The starting design is a 72-residue minibinder that lies against dynein light chain roadblock-type 2 from Caligus, touching it mainly through its second and third helices.

Target sequence: MMLVEEMEEKFNRIVSHTRNEDVLGGLIIDEEGSVIKSSLDNKLTETYADFLAELVGSARKLFKNIEDDVTFLRYSTKKFNVMIALDKNFLFIVLTSSYIVASN

Starting design: MNAFEKLSPENQQIILDHKEAILAELEEEMEEEGEEEYSSEQMARYFRTMYRLHKKLGLTPNEFSESFFYLQ

Backbone model:
Amino acid sequence: MMLVEEMEEKFNRIVSHTRNEDVLGGLIIDEEGSVIKSSLDNKLTETYADFLAELVGSARKLFKNIEDDVTFLRYSTKKFNVMIALDKNFLFIVLTSSYIVASN
Amino acid sequence: MNAFEKLSPENQQIILDHKEAILAELEEEMEEEGEEEYSSEQMARYFRTMYRLHKKLGLTPNEFSESFFYLQ
Repeated sequence: MMLVEEMEEKFNRIVSHTRNEDVLGGLIIDEEGSVIKSSLDNKLTETYADFLAELVGSARKLFKNIEDDVTFLRYSTKKFNVMIALDKNFLFIVLTSSYIVASN
Repeated sequence: MNAFEKLSPENQQIILDHKEAILAELEEEMEEEGEEEYSSEQMARYFRTMYRLHKKLGLTPNEFSESFFYLQ
């Protein structure tokens, strides 16, 4: 079974869309939060996998009601930007650093 | 030594037996549908089955990834 290279290629493609941001790590999971690959530590991996699978599921449910489908999600927090590419049964996730302009 | 090689012989065999079983199931589905490649759904079921097994055996997500991709 020779799909590993395809998953890494898709992961790298997502990273290329963040070229003005510092990449902190990446995560590949399925729709149910099962982890395929991660560059995050194990605790963060489990936390993000469960949370993001649920978040994406809710987003998909909303748009399915209007016969649409979600292909990409991005959200930002004070510390992180999270980008999620949805490709069939897999979620390709990249985290980048949020920079806040220093006061003074 | 990678995460698979560090496992007991008993746990290694459990992983290999389950891998063989799930792949046999997926192969039967491919033959019934006349397909030549696993679908995205089938691949997700394969990864999910193996991830859950490794987790039950006490492996972390990173240990699973190392073990699983070594066996491919």

On helix 2, the binder's S40 and E41 hydrogen-bond to the target's N89, while M43, A44 and F47 gather around the target's F90. Further along, Y51 rests on the target's S34 and V35, and R48 and R52 reach an acidic patch formed by its D30 and E32. The binder's T60, P61 and N62 meet the target's N42 where helix 3 begins, and F69 lies against the target's V4 and I36. Every structure and effect described here comes from structure prediction, and none from a binding measurement. Mutations are always in the binder, and each round is compared with the best design so far.

The first round, S40N+N62D, is predicted to weaken binding greatly. S40 had hydrogen-bonded to the target's N89 and touched K88, while N62 had bonded to the target's N42 and the backbone of L40. The variant cannot be placed reliably. Asparagine may be too long for the first site, and aspartate lacks the amide donor of the second, but the two effects cannot be separated.

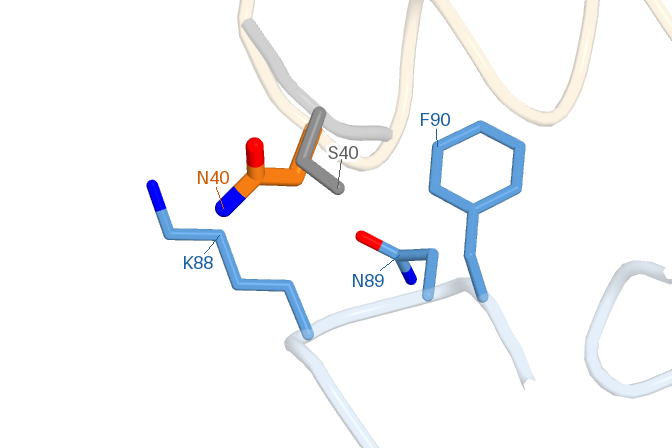
S40N near the target's K88, N89 and F90, with the variant laid onto the earlier pose; in close-ups the old side chain is gray, the new one orange and target residues blue. The close-ups each come from a single predicted structure, whose polar contacts are dashed; only those that persist from model to model count as bonds in the text.

With H18Q, the modelled interface improves. Position 18 lies in helix 1, and neither histidine nor glutamine makes a lasting contact with the target, so the contacts do not explain the gain. H18Q is carried forward.

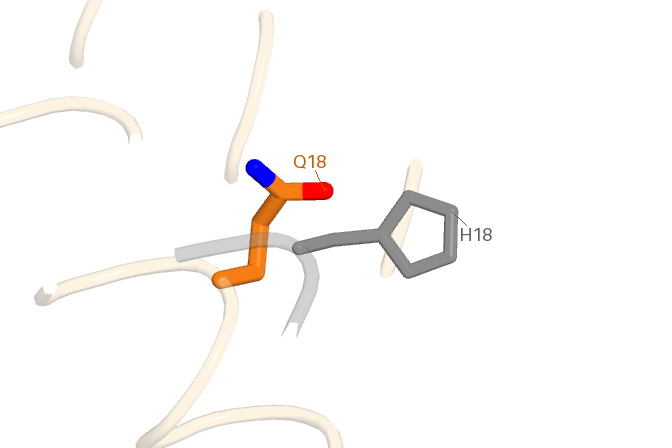
H18Q, with no target residue near enough to be drawn.

F69I makes the modelled interface deteriorate sharply. In helix 3, the phenylalanine had spread across the target's V4, E8, I36 and K37; with isoleucine, no dependable binding position emerges. Both side chains are hydrophobic, which suggests that the reach and flat face of the ring matter here.

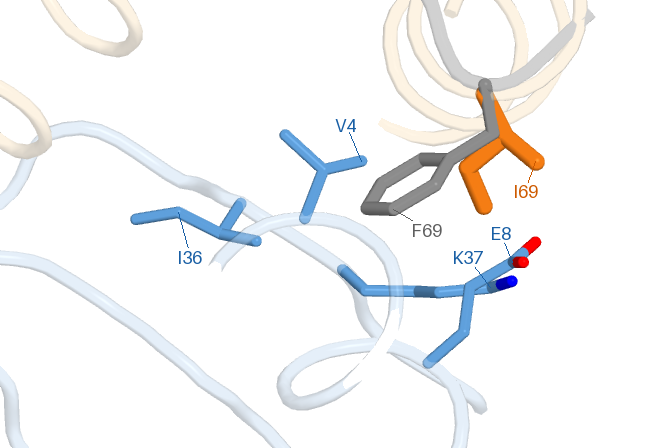
F69I laid onto the earlier pose, with the target's V4, E8, I36 and K37.

A44I+F64L is predicted to weaken binding severely. A44 had fitted against the target's N89 and F90, whereas F64 in helix 3 only grazed V35 and I36. The complex is now too uncertain to read. A branched side chain could crowd the space that suited alanine, although the lost ring at position 64 may also contribute.

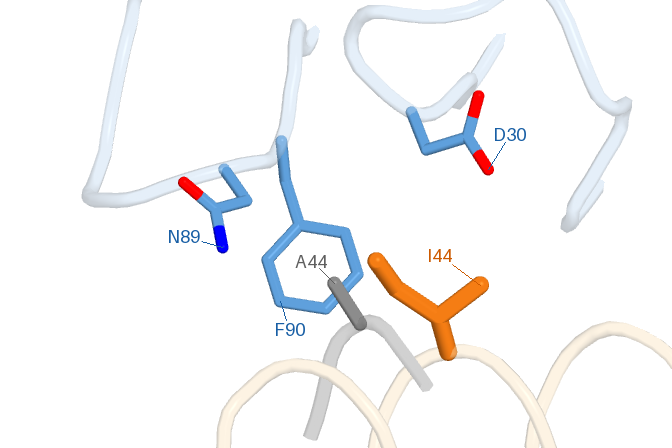
A44I beside the target's D30, N89 and F90.

M43V likewise causes a large deterioration in the modelled interface. In this design the methionine rests on the target's L3, and the valine variant has no reliable placement. The shorter side chain may fail to reach the target's N-terminal segment as it lies in this complex.

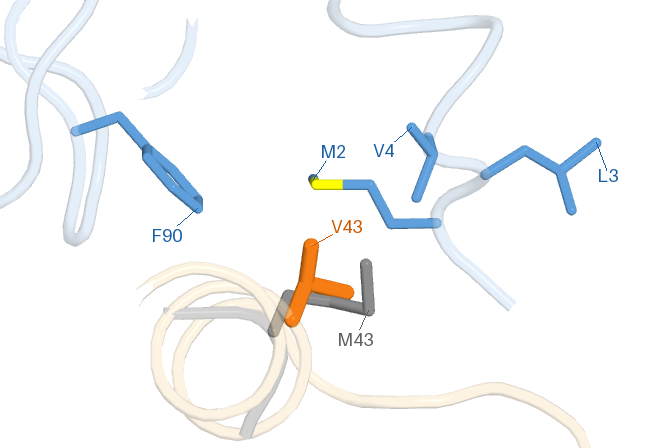
M43V with the target's M2, L3, V4 and F90.

For S39V+Y51H, predicted binding is much weaker. S39, in the loop before helix 2, had only brushed the target's L3, while Y51 covered S34 and V35. The prediction no longer settles on an arrangement. Histidine offers less packing surface than tyrosine, but the valine may equally be responsible.

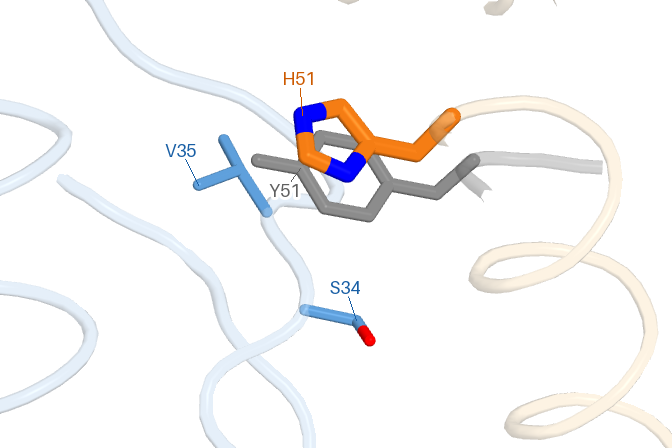
Y51H next to the target's S34 and V35.

The modelled interface deteriorates heavily with R48H. The arginine had formed salt bridges with the target's D30 and E32 and lain against E32 and S34, and without it the binder's position becomes uncertain. Histidine is shorter and mostly uncharged at neutral pH, so it is probably a poor partner for this acidic patch.

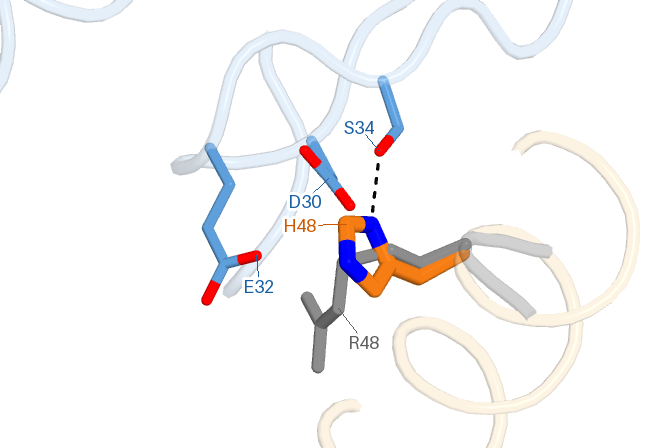
R48H facing the target's D30, E32 and S34.

Y51R is predicted to strengthen binding. The tyrosine's packing on the target's S34 and V35 gives way to a salt bridge with E46, on a target helix. A long, positive side chain apparently gains more by reaching this acid than the ring did by covering the nearby loop. Y51R joins H18Q in the best design so far.

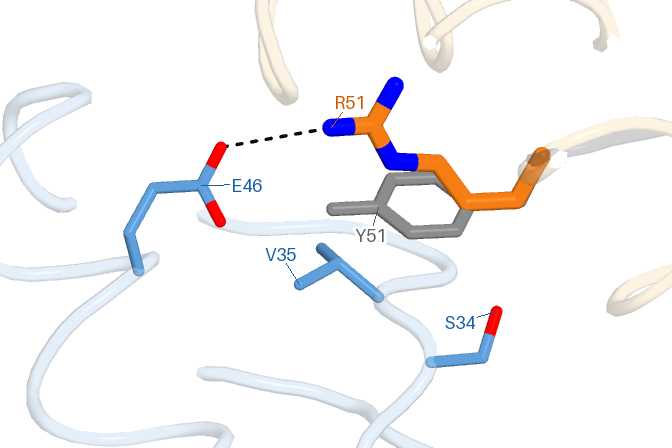
Y51R with the target's S34, V35 and E46.

With M43F+P61A, the modelled interface deteriorates greatly. M43 by now leans on the target's F90, and P61 nestles among the target's V35, N42, T45 and E46. No trustworthy complex is obtained for the variant. A rigid ring may fit badly at position 43, and alanine would fill less of the proline's site, but neither change is tested alone here.

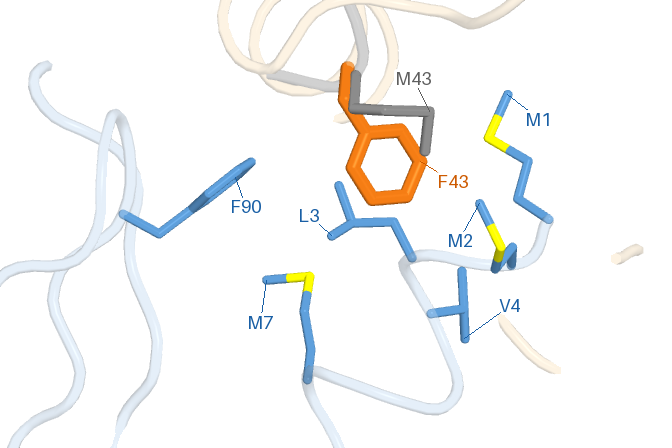
M43F among the target's M1, M2, L3, V4, M7 and F90.

M43V, now on the design carrying R51, is predicted to weaken binding, though less drastically than before. Valine keeps the methionine's contact with the target's F90 and also touches M1. These contacts do not account for the loss, and the methionine stays.

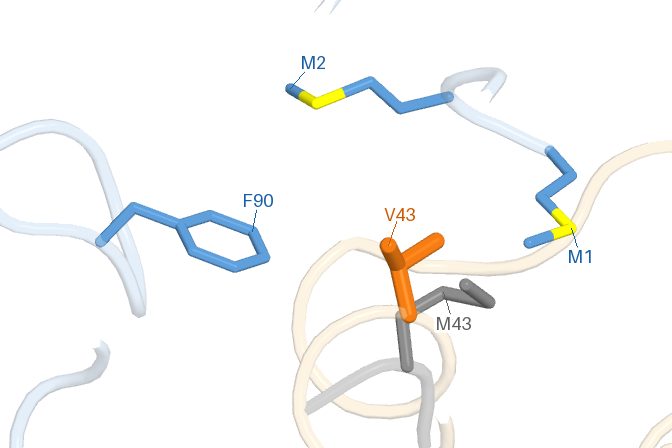
M43V against the target's M1, M2 and F90.

P61L brings a steep fall in predicted binding. Proline's contacts with the target's V35, N42, T45 and E46 give way to an unresolved arrangement. Its compact ring restrains the backbone and is well suited to the start of a helix, so leucine may disturb both the fit and the beginning of helix 3.

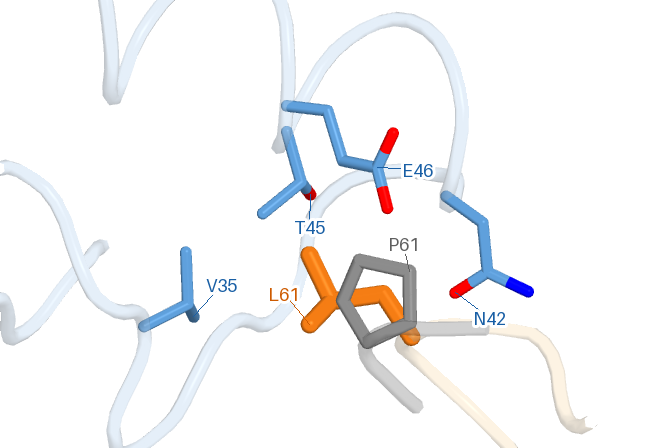
P61L with the target's V35, N42, T45 and E46.

The modelled interface also deteriorates severely under Y46V+P61A. The binder's Y46, in helix 2, has no persistent target contact at this stage, whereas P61 sits directly in the interface. The variant cannot be positioned with confidence. Loss of the proline is the likelier cause, although valine, which favors helices only weakly, could add to it.

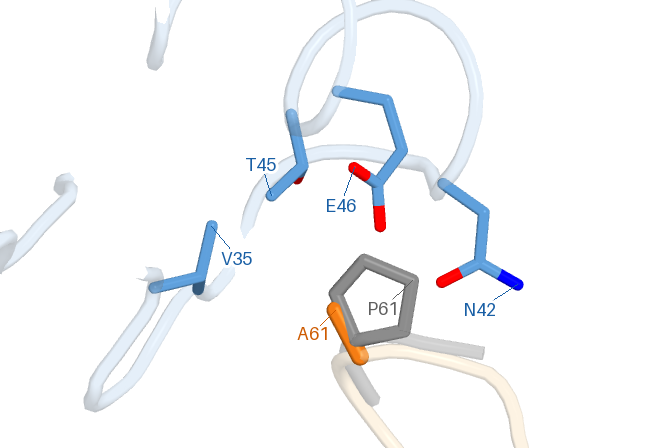
P61A beside the target's V35, N42, T45 and E46.

P61N is predicted to weaken binding by a wide margin too. The polar side chain yields no credible placement where proline had met the target's V35, N42, T45 and E46. Since leucine and asparagine each fare badly alone, and alanine does so in both pairings, the site seems to depend on proline's particular shape and rigidity.

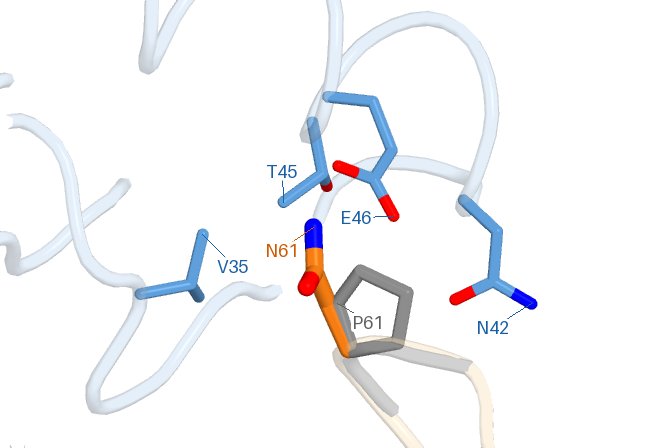
P61N laid onto the earlier pose, near the target's V35, N42, T45 and E46.

R52Y leaves predicted binding essentially unchanged. The arginine's salt bridge to the target's E32 disappears, and tyrosine finds no regular partner. This bridge appears dispensable, perhaps because R48 also engages E32. With no clear gain, R52 is retained.

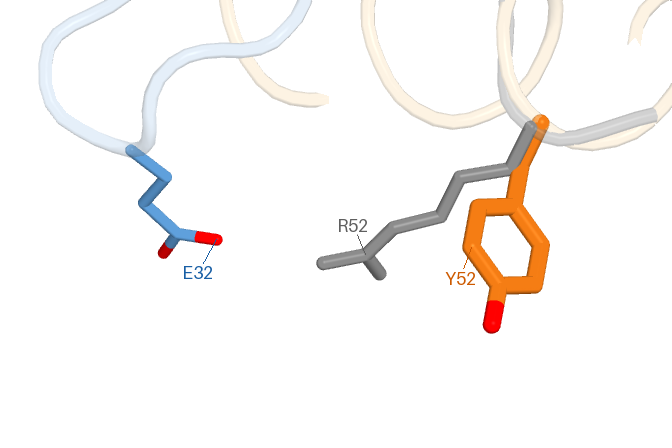
R52Y and the target's E32.

The modelled interface improves with F47Y+F68I. Tyrosine preserves the phenylalanine's packing on the target's M7, I36 and F90, and adds contact with M1 and a hydrogen bond to the backbone of M2. The binder's F69 also gains contact with M7. Position 68, in helix 3, makes no sustained contact before or after. The added hydroxyl plausibly secures the target's N-terminus, but its effect is not isolated from that of F68I. Both mutations are carried forward.

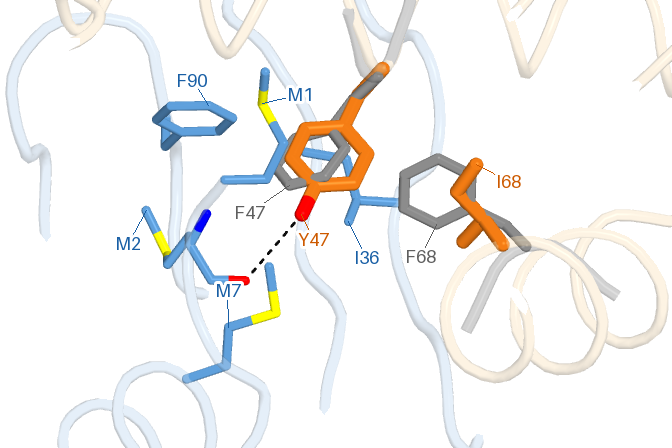
F47Y+F68I, with the target's M1, M2, M7, I36 and F90.

On this new background, M43V has little effect on predicted binding. Methionine had touched the target's M1, M2 and F90; valine keeps M1 and F90, while the binder's Y47 loses its own contact with F90. The same mutation has thus gone from very harmful to roughly neutral, possibly because other contacts now hold the complex in place. M43 is kept.

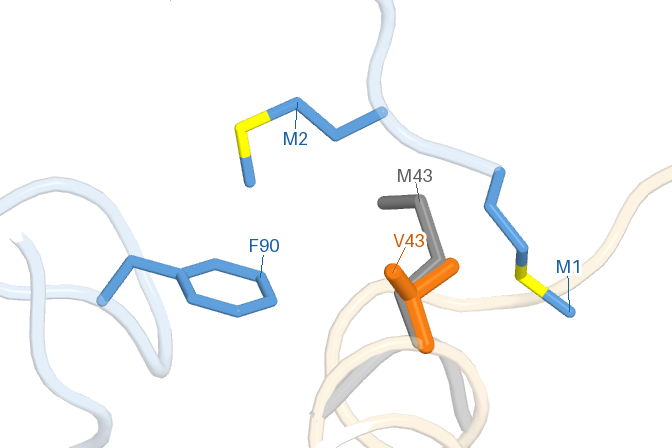
M43V alongside the target's M1, M2 and F90.

E41Y is predicted to weaken binding. The hydrogen bond from position 41 to the target's N89 survives, as it is made by the binder's backbone. Elsewhere, the binder's Y47 loses contact with the target's M1, and its S65 with K37. The tyrosine adds no contact and may shift the binder subtly, so glutamate remains.

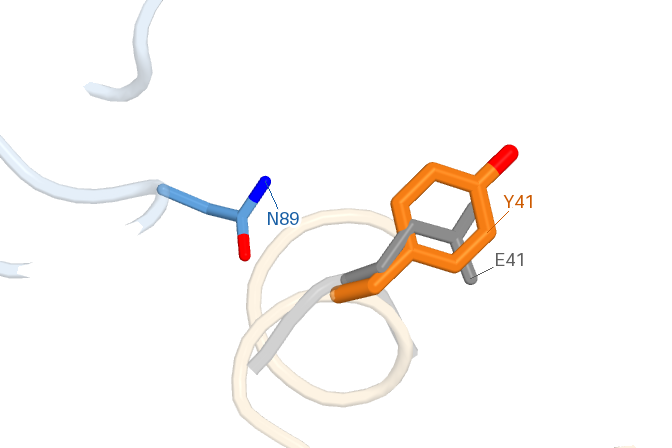
E41Y near the target's N89.

With L26I+S40H, the modelled interface deteriorates substantially. L26, in helix 1, gives up a glancing contact with the target's M1. Histidine at position 40 touches the target's K88 and F90 but lacks serine's hydrogen bonds to N89, even though the binder's A44 gains contact with that residue. The missing bonds are the more plausible cause, although L26I cannot be excluded. Neither mutation is kept.

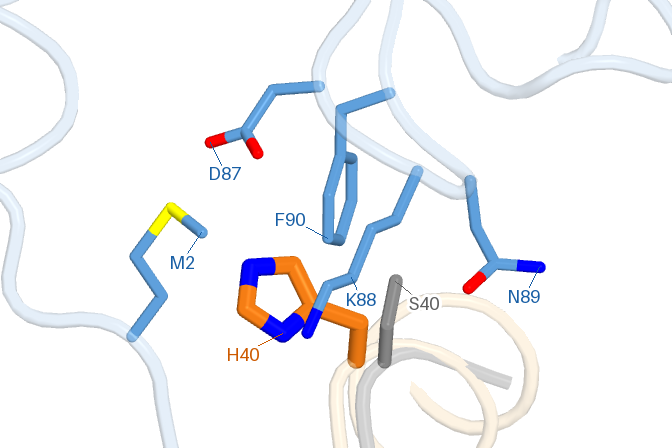
S40H with the target's M2, D87, K88, N89 and F90.

The best design overall carries H18Q+F47Y+Y51R+F68I. Its interface is modelled with confidence, and it is predicted to bind far more strongly than the starting design.

Final design: MNAFEKLSPENQQIILDQKEAILAELEEEMEEEGEEEYSSEQMARYYRTMRRLHKKLGLTPNEFSESIFYLQ

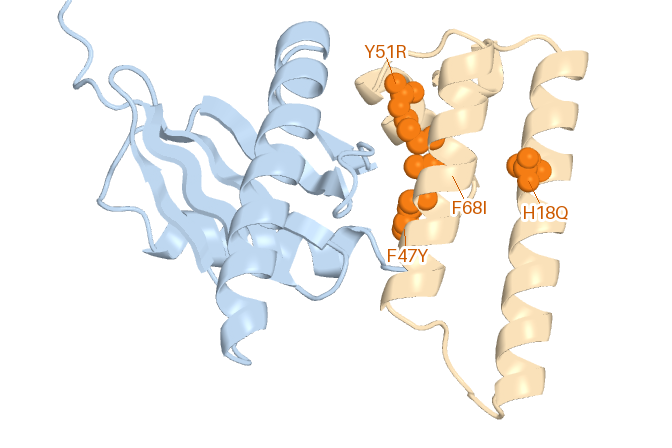
The whole final complex, with the target pale blue, the binder pale orange and side chains that differ from the start as orange spheres.

For this target, the predictions favor aromatic side chains over the hydrophobic surface near its N-terminus. The binder's Y47 covers the target's M1, M7, I36 and F90 and bonds to the backbone of M2, while F69 spans V4, M7, I36 and K37, a role that isoleucine fills poorly. Methionine is the safest choice at binder position 43, where valine is tolerated only after the other improvements. Beside the target's N89 and F90, small residues are favored, with serine at position 40 for hydrogen bonding and alanine at 44 for a close fit, though the larger replacements were tried only in paired mutations.

The predictions also favor arginine at binder position 48, facing the target's D30 and E32, whereas the charge at 52 is optional. Arginine is preferred to tyrosine at 51, although its salt bridge to the target's E46 is not among the final design's contacts. Around the target's N42, the favored arrangement is proline at 61, flanked by the hydrogen-bonding T60 and N62. The changes to avoid are replacing P61, trading R48 or F69 for shorter side chains, placing tyrosine at 41 and, less certainly, adding bulk at 40 or 44.